# Reading a Nanobody Interface: Greasy Strands, a Helix and an Acidic Rim

The target is an endonuclease domain-containing protein from the bacterium *Maricaulis* sp., and the binder is a nanobody, a single antibody domain that reaches its target with three loops: CDR1, CDR2 and CDR3. Every structure here is computed, and every reported effect comes from a structure prediction model's scoring of the interface; nothing has been measured, so whether any of these designs really binds is unknown.

Residues are numbered sequentially along each chain as shown, not by an antibody numbering scheme.

Target sequence: MSNSSVRLSDPSSARDSRPRRYQDARIALWKRICARQLGGYDFRPDAVIAGHTVDFACETAHLAIDIHSGDTAEAAVFDEARIADIEASGYLVLHIWQNDILHEPDKLMPMIARALTWRGSDPDADGRAPG

Starting nanobody: QVKLEESGGGSVQAGGSLRLSCAASGHTFRIYAMGWFRQVPGKEREGVARIRSIGGSTWYADSVRDRFTISQDNAKNTVYLQMNSLKLEDTAIYYCTLMLGRRGAGIADVLVWGQGTQVTVSS

Structure prediction before any mutation:
């Protein structure tokens, strides 16, 4: 679907009980990446990768975005097994703090654009392409 | 813009230890990971260790696993590399990096490089 009117999950929906700042950050980021406006790349909200839901994904660039609502206090929800599953599918997971979206979006967008153009091989030690 | 400033390099005998520090200044670096690369002159830079700013998960190259430890102090915007049981082959210029936080530490994932600090291990 290439329609720019694709809506994010409604914050009042039973599916989404996260704090308001996180929801604001999701909406703010979507407004900047939807409709192919970031480098012509097509993002999908709430994409499922290896059985895990991520905030946004670009399938052609193999880029997933997760938005985090706290500093290190919110790190307890950081599931390394989930991240490893997504990365094993060939995706780069870009971890973005909600306040960077809300307060420094101009700095953030070039960094996301840089990540979209990544063309590296599968990363691993000794004799494999870096990650 | 983000600047990375390394310190702690120098000369040490094989079997010794060094601790590298890297202070980040400018804007937040919580969006990414920080890490260390090293380069022997005439060879490509290779990833050494990486720590995700959010969550604190680590990665190490096989050649340094169990000898090197990466850590961070987010209040000081600083990462550290504790290098124990140093070997002659650890001699290199060590670069602090701000990078994308994938499983490994690939050169293509580096967004900002420090100036580098020399580590020399002698017998």
């Amino acid at each position: 679907m290439s329609n720019s009117s694709v809506r994010l999950s409604d914050p009042s929906s039973a599916r989404d009980s996260r704090p308001r700042r996180y929801q604001d950050a999701r909406i703010a980021l979507w407004k900047r990446i939807c409709a192919r406006q970031l480098g012509g790349y097509d993002f999908r909200p709430d994409a499922v990768i290896a059985g895990h839901t991520v905030d946004f994904a670009c399938e052609t660039a193999h880029l997933a975005i997760d938005i985090h609502s706290g500093d290190t206090a919110e790190a307890a929800v950081f599931d390394e097994a989930r991240i490893a599953d997504i990365e094993a599918s060939g995706y780069l997971v870009l971890h973005i703090w909600q306040n960077d979206i809300l307060h420094e979006p101009d700095k953030l967008m070039p960094m996301i654009a840089r990540a979209l153009t990544w063309r590296g091989s599968d990363p691993d030690a000794d004799g494999r392409a870096p990650g | 813009q983000v600047k990375l400033e390394e310190s702690g390099g120098g000369s040490v005998q094989a079997g010794g230890s060094l601790r590298l520090s890297c202070a980040a200044s400018g804007h937040t670096f919580r969006i990414y990971a920080m890490g260390w690369f090293r380069q022997v002159p005439g060879k490509e830079r290779e990833g050494v260790a990486r720590i995700r700013s959010i969550g604190g998960s680590t990665w190490y190259a096989d050649s340094v696993r169990d000898r090197f430890t990466i850590s961070q102090d987010n209040a000081k915007n600083t990462v550290y590399l504790q290098m124990n049981s140093l070997k002659l082959e650890d001699t290199a210029i060590y670069y602090c990096t701000l990078m994308l936080g994938r499983r490994g530490a690939g050169i293509a994932d580096v967004l900002v490089w420090g100036q580098g600090t020399q580590v020399t291990v002698s017998s």

The site poses a mixed chemical problem. Target strands offer a hydrophobic surface, with Leu92, Leu94, Ile96 and Trp97, and a nearby helix adds Leu108 and Met111. Around this patch sit acids: Glu80, Glu87, Asp100 and Glu104. Lys107 and Arg114 bring positive charge. A binder must therefore bury greasy side chains in one place and satisfy charged or polar groups a few residues away. Each round below makes one or more substitutions in the parent sequence, meaning the best design so far.

## CDR1 and CDR3 between Met111, Glu87 and Trp118

Does the Tyr32→Phe + Arg103→Ser variant show enhanced affinity over the starting design? Yes, the predicted affinity is enhanced, and this variant becomes the parent sequence. In CDR1, Tyr32 packs against the target's Leu94 and Met111; Phe32 keeps only Met111. In CDR3, Arg103 lies against Glu87 and bonds to it through its backbone. Ser103 keeps that backbone hydrogen bond and adds a second hydrogen bond to Glu87. The pose shifts, and binder Ala108 gains a backbone hydrogen bond to Trp118. A short polar side chain probably suits the spot beside Glu87, though the two substitutions are not tested apart.

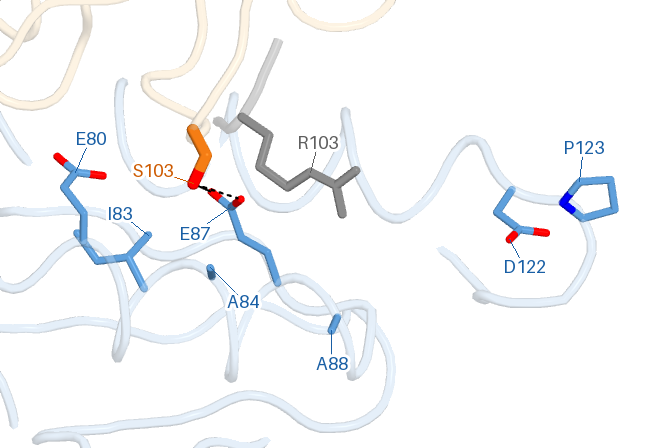
Close-up of Arg103→Ser, with the old side chain in gray, the new one in orange and target residues, including Glu87 and Ile83, in blue. In every panel, a dashed line is a polar contact in that particular model; the text counts only contacts that most of the models share.

Will Val110→Tyr let the binder engage the target more strongly? No, much less strongly, by prediction, so the parent sequence stays as it was. Val110, late in CDR3, makes only slight contact with the target's Trp118. With tyrosine there, the model no longer places the residue with confidence, so there are no new contacts to interpret. The likeliest reading is one of size: a bulky aromatic ring may not fit where a small valine does.

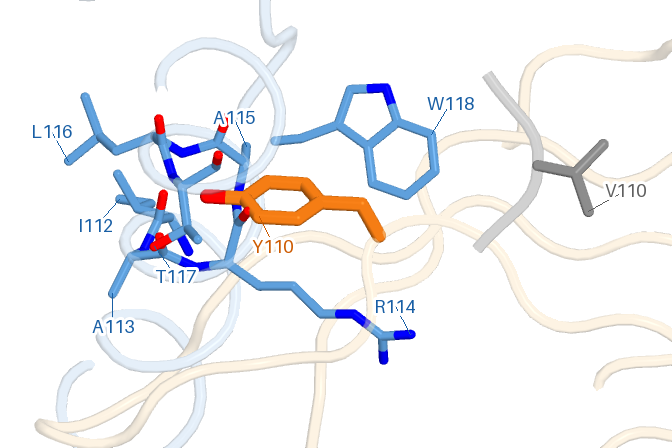
Close-up of Val110→Tyr, the variant laid onto the earlier design's pose, with Trp118 and Arg114 among the target residues drawn.

## All three loops across the patch

Would you kindly tell me whether the Ile31→Thr + Ser103→Phe + Leu111→Phe variant is a gain or a loss for binding, in your view? Seemingly a loss, a plain one in the prediction, and the parent sequence is kept. In CDR1, Ile31 packs on Ile96, Leu108 and Met111. Thr31 instead touches Val93, Leu94 and His95, with a hydrogen bond to the backbone of Val93. In CDR3, Phe103 loses both hydrogen bonds to Glu87, while Phe111 keeps the contacts of Leu111 with Arg114 and Trp118. The pose also shifts: binder Phe29 gains hydrophobic neighbors, but Arg52 loses Phe78 and its salt bridge with Glu80. Phenylalanine cannot replace serine's side-chain hydrogen bond, which may contribute, but three changes share this result.

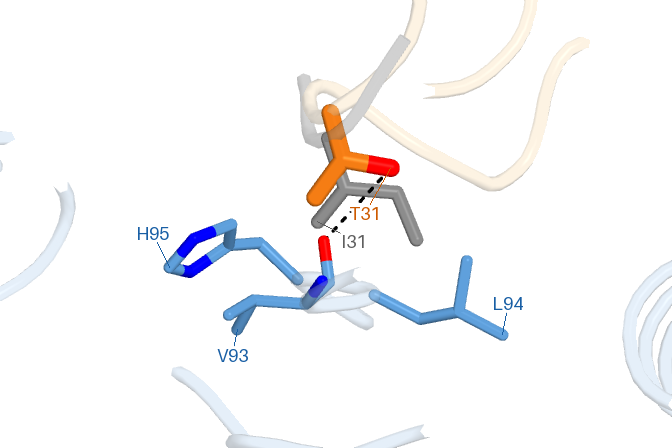
Close-up of Ile31→Thr, the old binder laid onto the new pose, with target residues Val93, Leu94 and His95.

If Arg52→Leu + Leu100→Val + Arg102→Trp were made, would you call the result a stronger or weaker binder? Much weaker, as modelled, and the substitutions are not carried forward. In CDR2, Arg52 packs on Phe78 and forms a salt bridge with Glu80. In CDR3, Leu100 fills a place between Leu92 and Trp118, and Arg102 lies on Leu92 with the like-charged Arg119 nearby. None of the three replacements is placed confidently. Leucine has no charge with which to answer Glu80, a probable cost, but the round cannot say how much each change matters.

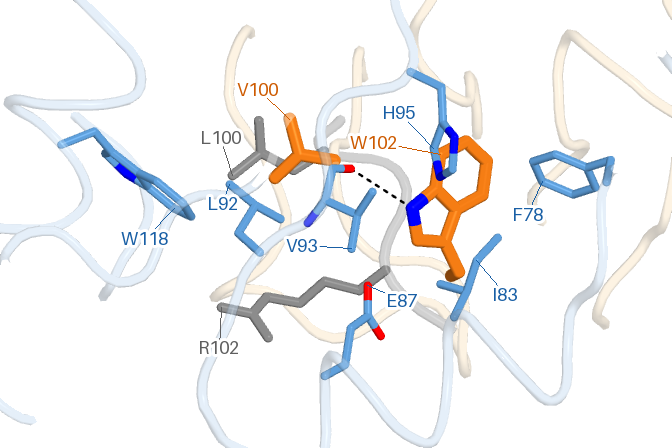
Close-up of Arg102→Trp and Leu100→Val, with Leu92, Glu87 and Trp118 among the target residues drawn.

## CDR2 at Glu80, CDR1 at the helix

Quick question: does Ser57→Phe make the binder bind the target better? No, it is predicted to bind worse, by a plain margin, and serine stays. Ser57, in CDR2, hydrogen bonds to the target's Glu80. Phe57 still packs on Glu80, but without a hydrogen bond, and as the pose shifts Arg52 loses its salt bridge with the same glutamate. A nonpolar ring is probably a poor partner for a charged carboxylate, and here it is the only substitution.

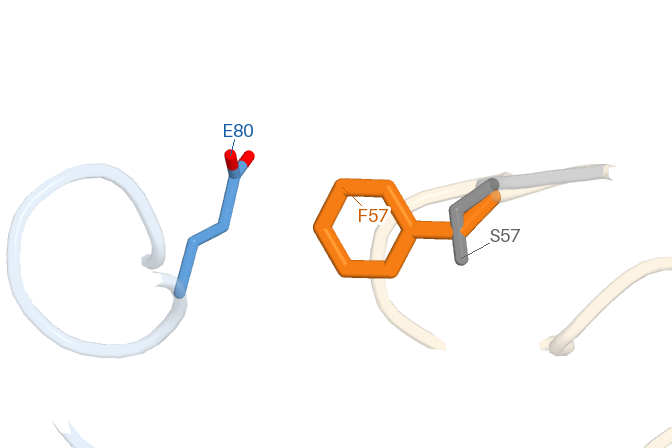
Close-up of Ser57→Phe, the old binder laid onto the new pose, with target residue Glu80.

Would you be so kind as to tell me whether the His27→Glu + Ile31→Tyr + Phe32→Leu variant binds the target more tightly or more loosely than the parent sequence does? More loosely, unfortunately, in the model's estimate, so the parent sequence is unchanged. All three positions are in CDR1. Glu27 rests on Lys107 just as His27 does, with no salt bridge seen despite the opposite charges. Tyr31 keeps the contacts of Ile31 and adds Leu94. Leu32, however, gives up Met111 for faint contact with Leu94 and His95, and in CDR2 Ile54 loses Phe78. The lost hydrophobic contacts may outweigh the one gained, though the three changes cannot be separated.

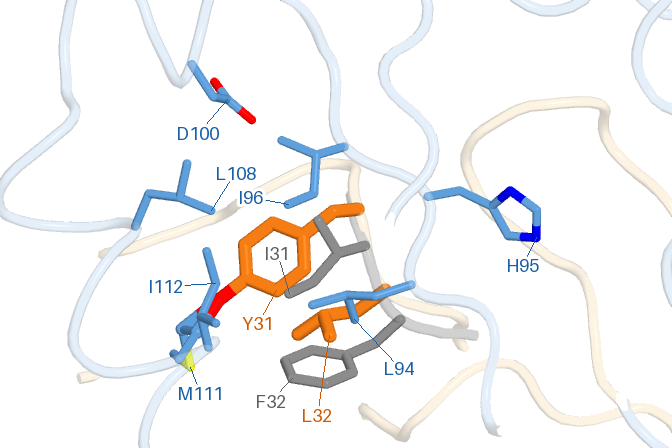
Close-up of Ile31→Tyr and Phe32→Leu, with Leu94, Ile96, Leu108 and Met111 among the target residues drawn.

Does the Ser57→His variant show enhanced affinity over the parent sequence? No, the predicted affinity is plainly diminished, and Ser57 remains. The starting point is again the hydrogen bond from Ser57 to Glu80. Histidine is polar and could in principle hydrogen bond too, yet the model does not settle on a position for it. Its larger size is a reasonable suspect, since the bulkier phenylalanine also does worse here.

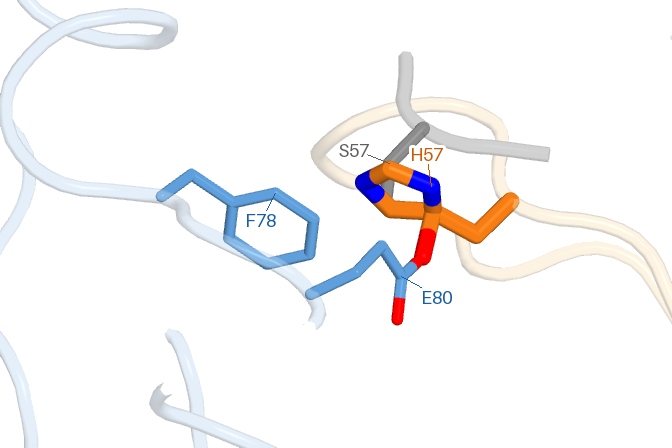
Close-up of Ser57→His, with target residues Phe78 and Glu80.

## The outer stretch of CDR3

Will Gly104→Arg let the binder engage the target more strongly? Yes, more strongly, according to the prediction, and Arg104 joins the parent sequence. The contacts do not explain why. Neither Gly104 nor Arg104 holds a steady contact with the target. The pose shifts, giving Gly55 in CDR2 a backbone-to-backbone hydrogen bond with Asp71, while hydrogen bonds from Ser57 to Glu80, Ala108 to Trp118 and Leu111 to Arg114 disappear. On that tally the change looks costly, a reminder that a contact list is not the whole account.

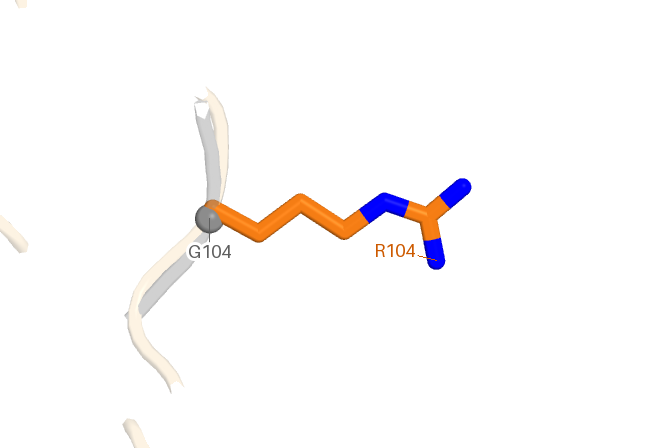
Close-up of Gly104→Arg, where no target residue is close enough to be drawn.

Would you kindly tell me whether the Gly106→Arg + Ile107→Leu + Ala108→Pro variant is a gain or a loss for binding, in your view? Seemingly a gain, a plain one by prediction, and all three substitutions enter the parent sequence. Positions 106 and 107 make no steady contact with the target before or after. Position 108 does change: Ala108 only grazes Trp118, whereas Pro108 makes a backbone hydrogen bond to it. Proline's restricted backbone may help hold that arrangement, but the three changes arrive together and none can claim the gain alone.

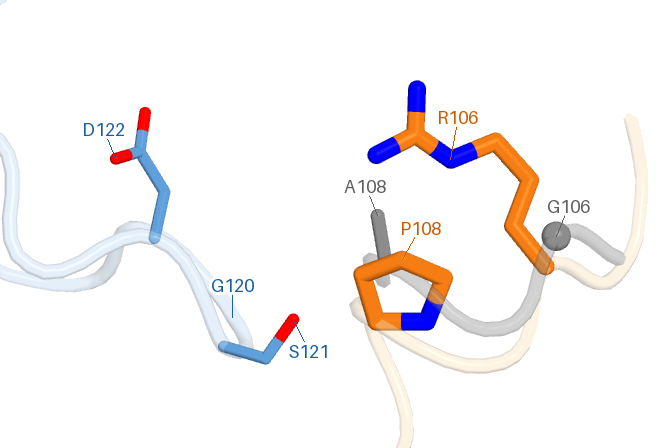
Close-up of Ala108→Pro and Gly106→Arg, with target residues Gly120, Ser121 and Asp122.

## Ile31 and the CDR3 contacts with Glu87 and Trp118

If Ile31→Phe + Leu100→Val + Ser103→Lys were made, would you call the result a stronger or weaker binder? Much weaker, in the model's view, so none is kept. Phe31 touches more of the patch than Ile31 does, adding Leu94, His95 and Leu108 to Ile96 and Met111. Val100 keeps Leu92 and Trp118. Lys103, by contrast, loses both of serine's hydrogen bonds to Glu87 and finds no steady partner. Arg52 gains a salt bridge with Glu87 but leaves Phe78, and Arg102 leaves Glu87. The missing hydrogen bonds at position 103 are a likely part of the cost; extra contacts at position 31 do not rescue the combination.

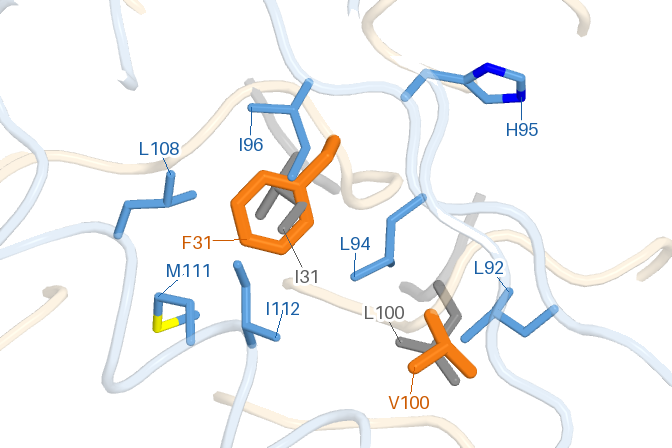
Close-up of Ile31→Phe and Leu100→Val, with Leu92, Ile96, Leu108 and Met111 among the target residues drawn.

Quick question: does Ile31→Phe + Arg102→Phe + Pro108→Ala make the binder bind the target better? No, it is predicted to bind far worse, and the parent sequence holds. Phe31 again spreads over Leu94, His95, Ile96 and Leu108, now with a backbone-to-backbone hydrogen bond to His95, but it loses Met111. Phe102 packs on Leu92, Trp118 and Arg119 and no longer meets Glu87. Ala108 lacks the backbone hydrogen bond that Pro108 makes to Trp118. Elsewhere, Arg30 loses its salt bridge with Asp100. Removing arginine's positive charge near Glu87 may hurt, but the blame cannot be divided.

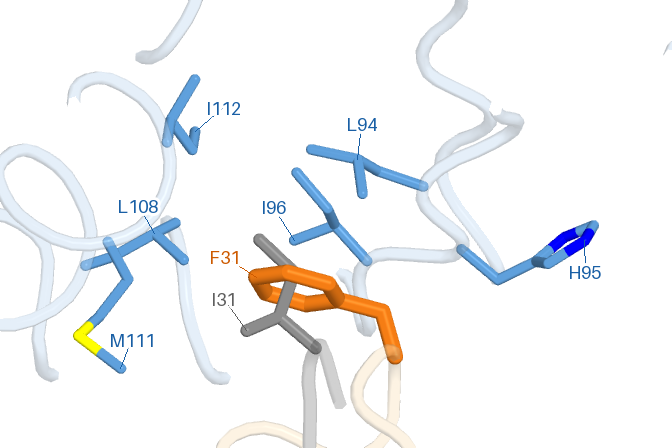
Close-up of Ile31→Phe, with Leu94, His95, Ile96 and Leu108 among the target residues drawn.

## Leu100 against Leu92 and Trp118

Would you be so kind as to tell me whether the Leu100→Glu variant binds the target more tightly or more loosely than the parent sequence does? Far more loosely, by prediction, and leucine is retained. This is a single substitution, so the effect belongs to it. Glu100 touches the same two target residues as Leu100, Leu92 and Trp118, but the pose shifts and Pro108 loses its backbone hydrogen bond to Trp118. The probable reason is that a negative charge is poorly matched to hydrophobic neighbors. Touching the same residues is not the same as suiting them.

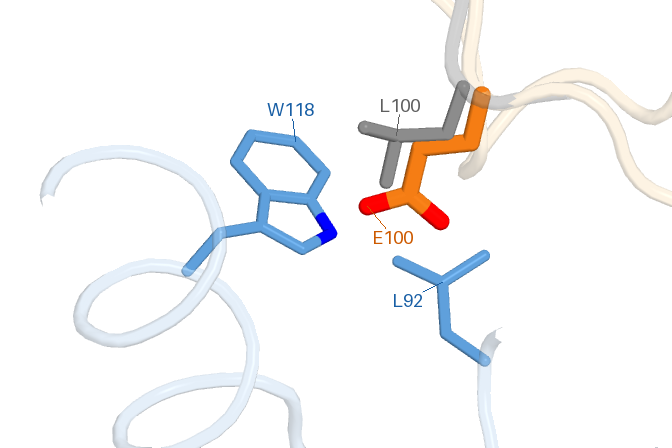
Close-up of Leu100→Glu, with target residues Leu92 and Trp118.

Does the Ile31→Val + Gly55→Arg + Leu100→Glu variant show enhanced affinity over the parent sequence? No, the predicted affinity is greatly diminished, and nothing carries over. Val31 is a slightly smaller hydrophobic residue than Ile31, and Arg55 replaces a glycine whose backbone bonds to the backbone of Ala73. None of the three new residues is placed with confidence. Glu100 alone already brings a large predicted loss, so it may account for much of this one; the round says little about Val31 or Arg55.

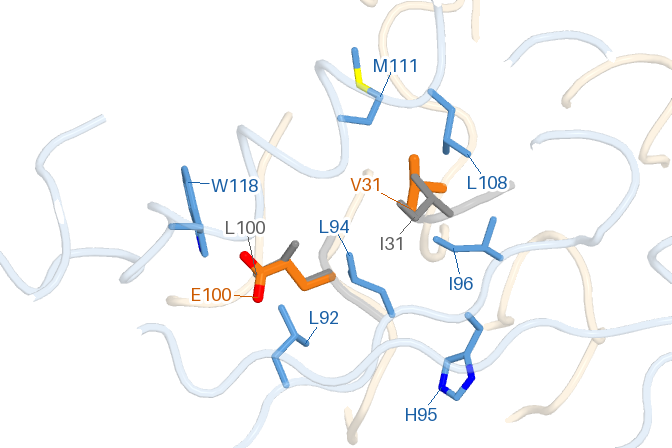
Close-up of Ile31→Val and Leu100→Glu, the variant laid onto the earlier design's pose, with Leu92, Ile96, Met111 and Trp118 among the target residues drawn.

## The hydrophobic patch and its acidic edge

Will Ile31→Phe + Arg52→Phe + Ile54→Trp let the binder engage the target more strongly? No, far less strongly, the model suggests, and the parent sequence is left alone. Arg52 packs on Phe78 and pairs with Glu80. Ile54, beside it in CDR2, is one of the best-connected residues in the binder, touching His68, Phe78, His95, Ile96 and Trp97. With three larger aromatic residues in place, none is confidently positioned. Phe52 cannot form a salt bridge with Glu80, and that is a plausible share of the loss, but only a share.

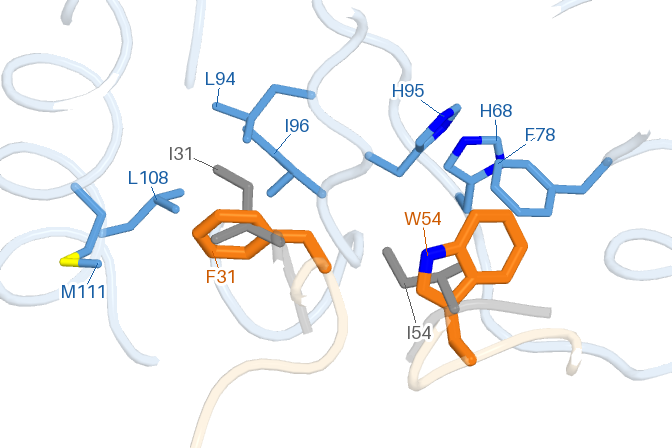
Close-up of Ile54→Trp and Ile31→Phe, with His68, Phe78, Ile96 and Met111 among the target residues drawn.

Would you kindly tell me whether the Phe29→Lys + Ser57→Tyr variant is a gain or a loss for binding, in your view? Seemingly a loss, and a large one in the prediction, so both residues revert. In CDR1, Phe29 packs on Asp100, Glu104 and Lys107. Lys29 might be expected to favor the two acids, yet it makes no steady contact. In CDR2, Tyr57 still packs on Glu80 but lacks the hydrogen bond Ser57 makes, and it drops Phe78. Tyrosine's bulk is a likely difficulty at position 57, as with the other large residues there; the share owed to Lys29 is unknown.

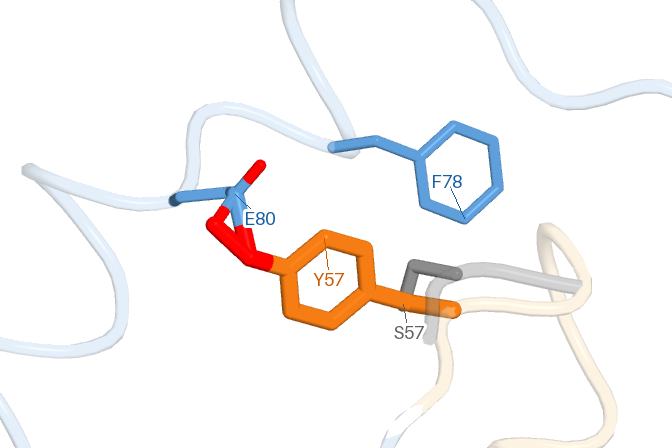
Close-up of Ser57→Tyr, with target residues Phe78 and Glu80.

## Arg102 and Arg30, two positive charges

If Arg102→Gly + Leu107→Ala were made, would you call the result a stronger or weaker binder? Much weaker, as computed, and the pair is dropped. Arg102 packs on Glu87 and Leu92; Gly102, with no side chain to offer, barely reaches either. Position 107 has no steady contact with the target in either version. Leu100 picks up Ala115, which evidently does not compensate. The lost arginine side chain is the more visible change and probably matters, though Ala107 could still act indirectly.

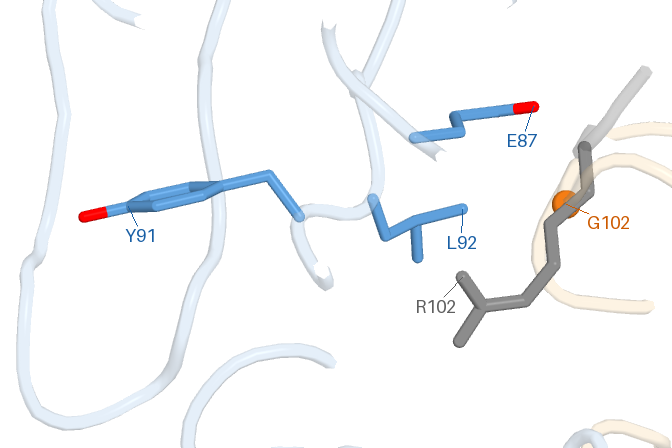
Close-up of Arg102→Gly, with target residues Glu87, Tyr91 and Leu92.

Quick question: does Arg30→Met + Gly101→Gln make the binder bind the target better? No, it is predicted to bind far worse, and the parent sequence stands. Arg30, in CDR1, packs on Trp97 and forms a salt bridge with Asp100. Gly101, in CDR3, lies only lightly against His95. Neither Met30 nor Gln101 is placed confidently. Methionine may still suit Trp97, but it is uncharged and cannot pair with Asp100, a likely source of some of the loss.

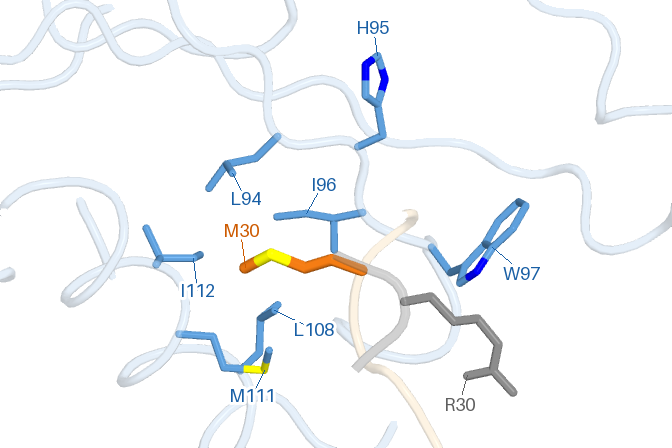
Close-up of Arg30→Met, with Trp97, Ile96 and Leu108 among the target residues drawn.

## The assembled interface

The best design overall is the parent sequence formed by Tyr32→Phe, Arg103→Ser, Gly104→Arg, Gly106→Arg, Ile107→Leu and Ala108→Pro. It is predicted to bind far better than the starting nanobody, and the model places its interface with confidence.

Final nanobody: QVKLEESGGGSVQAGGSLRLSCAASGHTFRIFAMGWFRQVPGKEREGVARIRSIGGSTWYADSVRDRFTISQDNAKNTVYLQMNSLKLEDTAIYYCTLMLGRSRARLPDVLVWGQGTQVTVSS

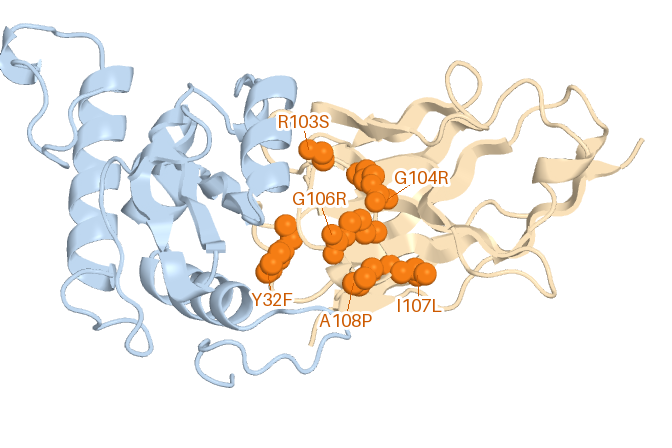
The whole final complex, with the target in pale blue, the binder in pale orange and the side chains that differ from the start as orange spheres.

## What this target wants from a binder

The predictions favor a hydrophobic core with polar and charged contacts at its edge. Leu100 should stay hydrophobic against Leu92 and Trp118: glutamate there is heavily penalized on its own, while valine appears only in losing combinations. Ile31 and Ile54 cover the strands, with Ile31 also reaching Met111. No replacement at either helps, but none is tested alone, so keeping isoleucine is the cautious choice. Phe32 on Met111 belongs to a winning pair.

At the acidic edge, the predictions favor a small polar residue at position 57, where serine bonds to Glu80; phenylalanine and histidine each lose alone, and tyrosine loses in company. Serine at 103 suits Glu87, with phenylalanine and lysine both found in losing sets. Arginines at 30, 52 and 102 look worth keeping near Asp100, Glu80 and Glu87, although every test of them includes another change. Phe29 likewise has only a shared loss against it.

In outer CDR3, Arg104 helps by itself without touching the target, and Arg106, Leu107 and Pro108 help as a group. Pro108 also supplies a backbone hydrogen bond to Trp118. What to avoid is clearest where one substitution stands alone: a negative charge at 100, bulk at 57 and tyrosine at 110. More broadly, adding contacts is not enough; the predictions favor side chains whose size and polarity match their neighbors.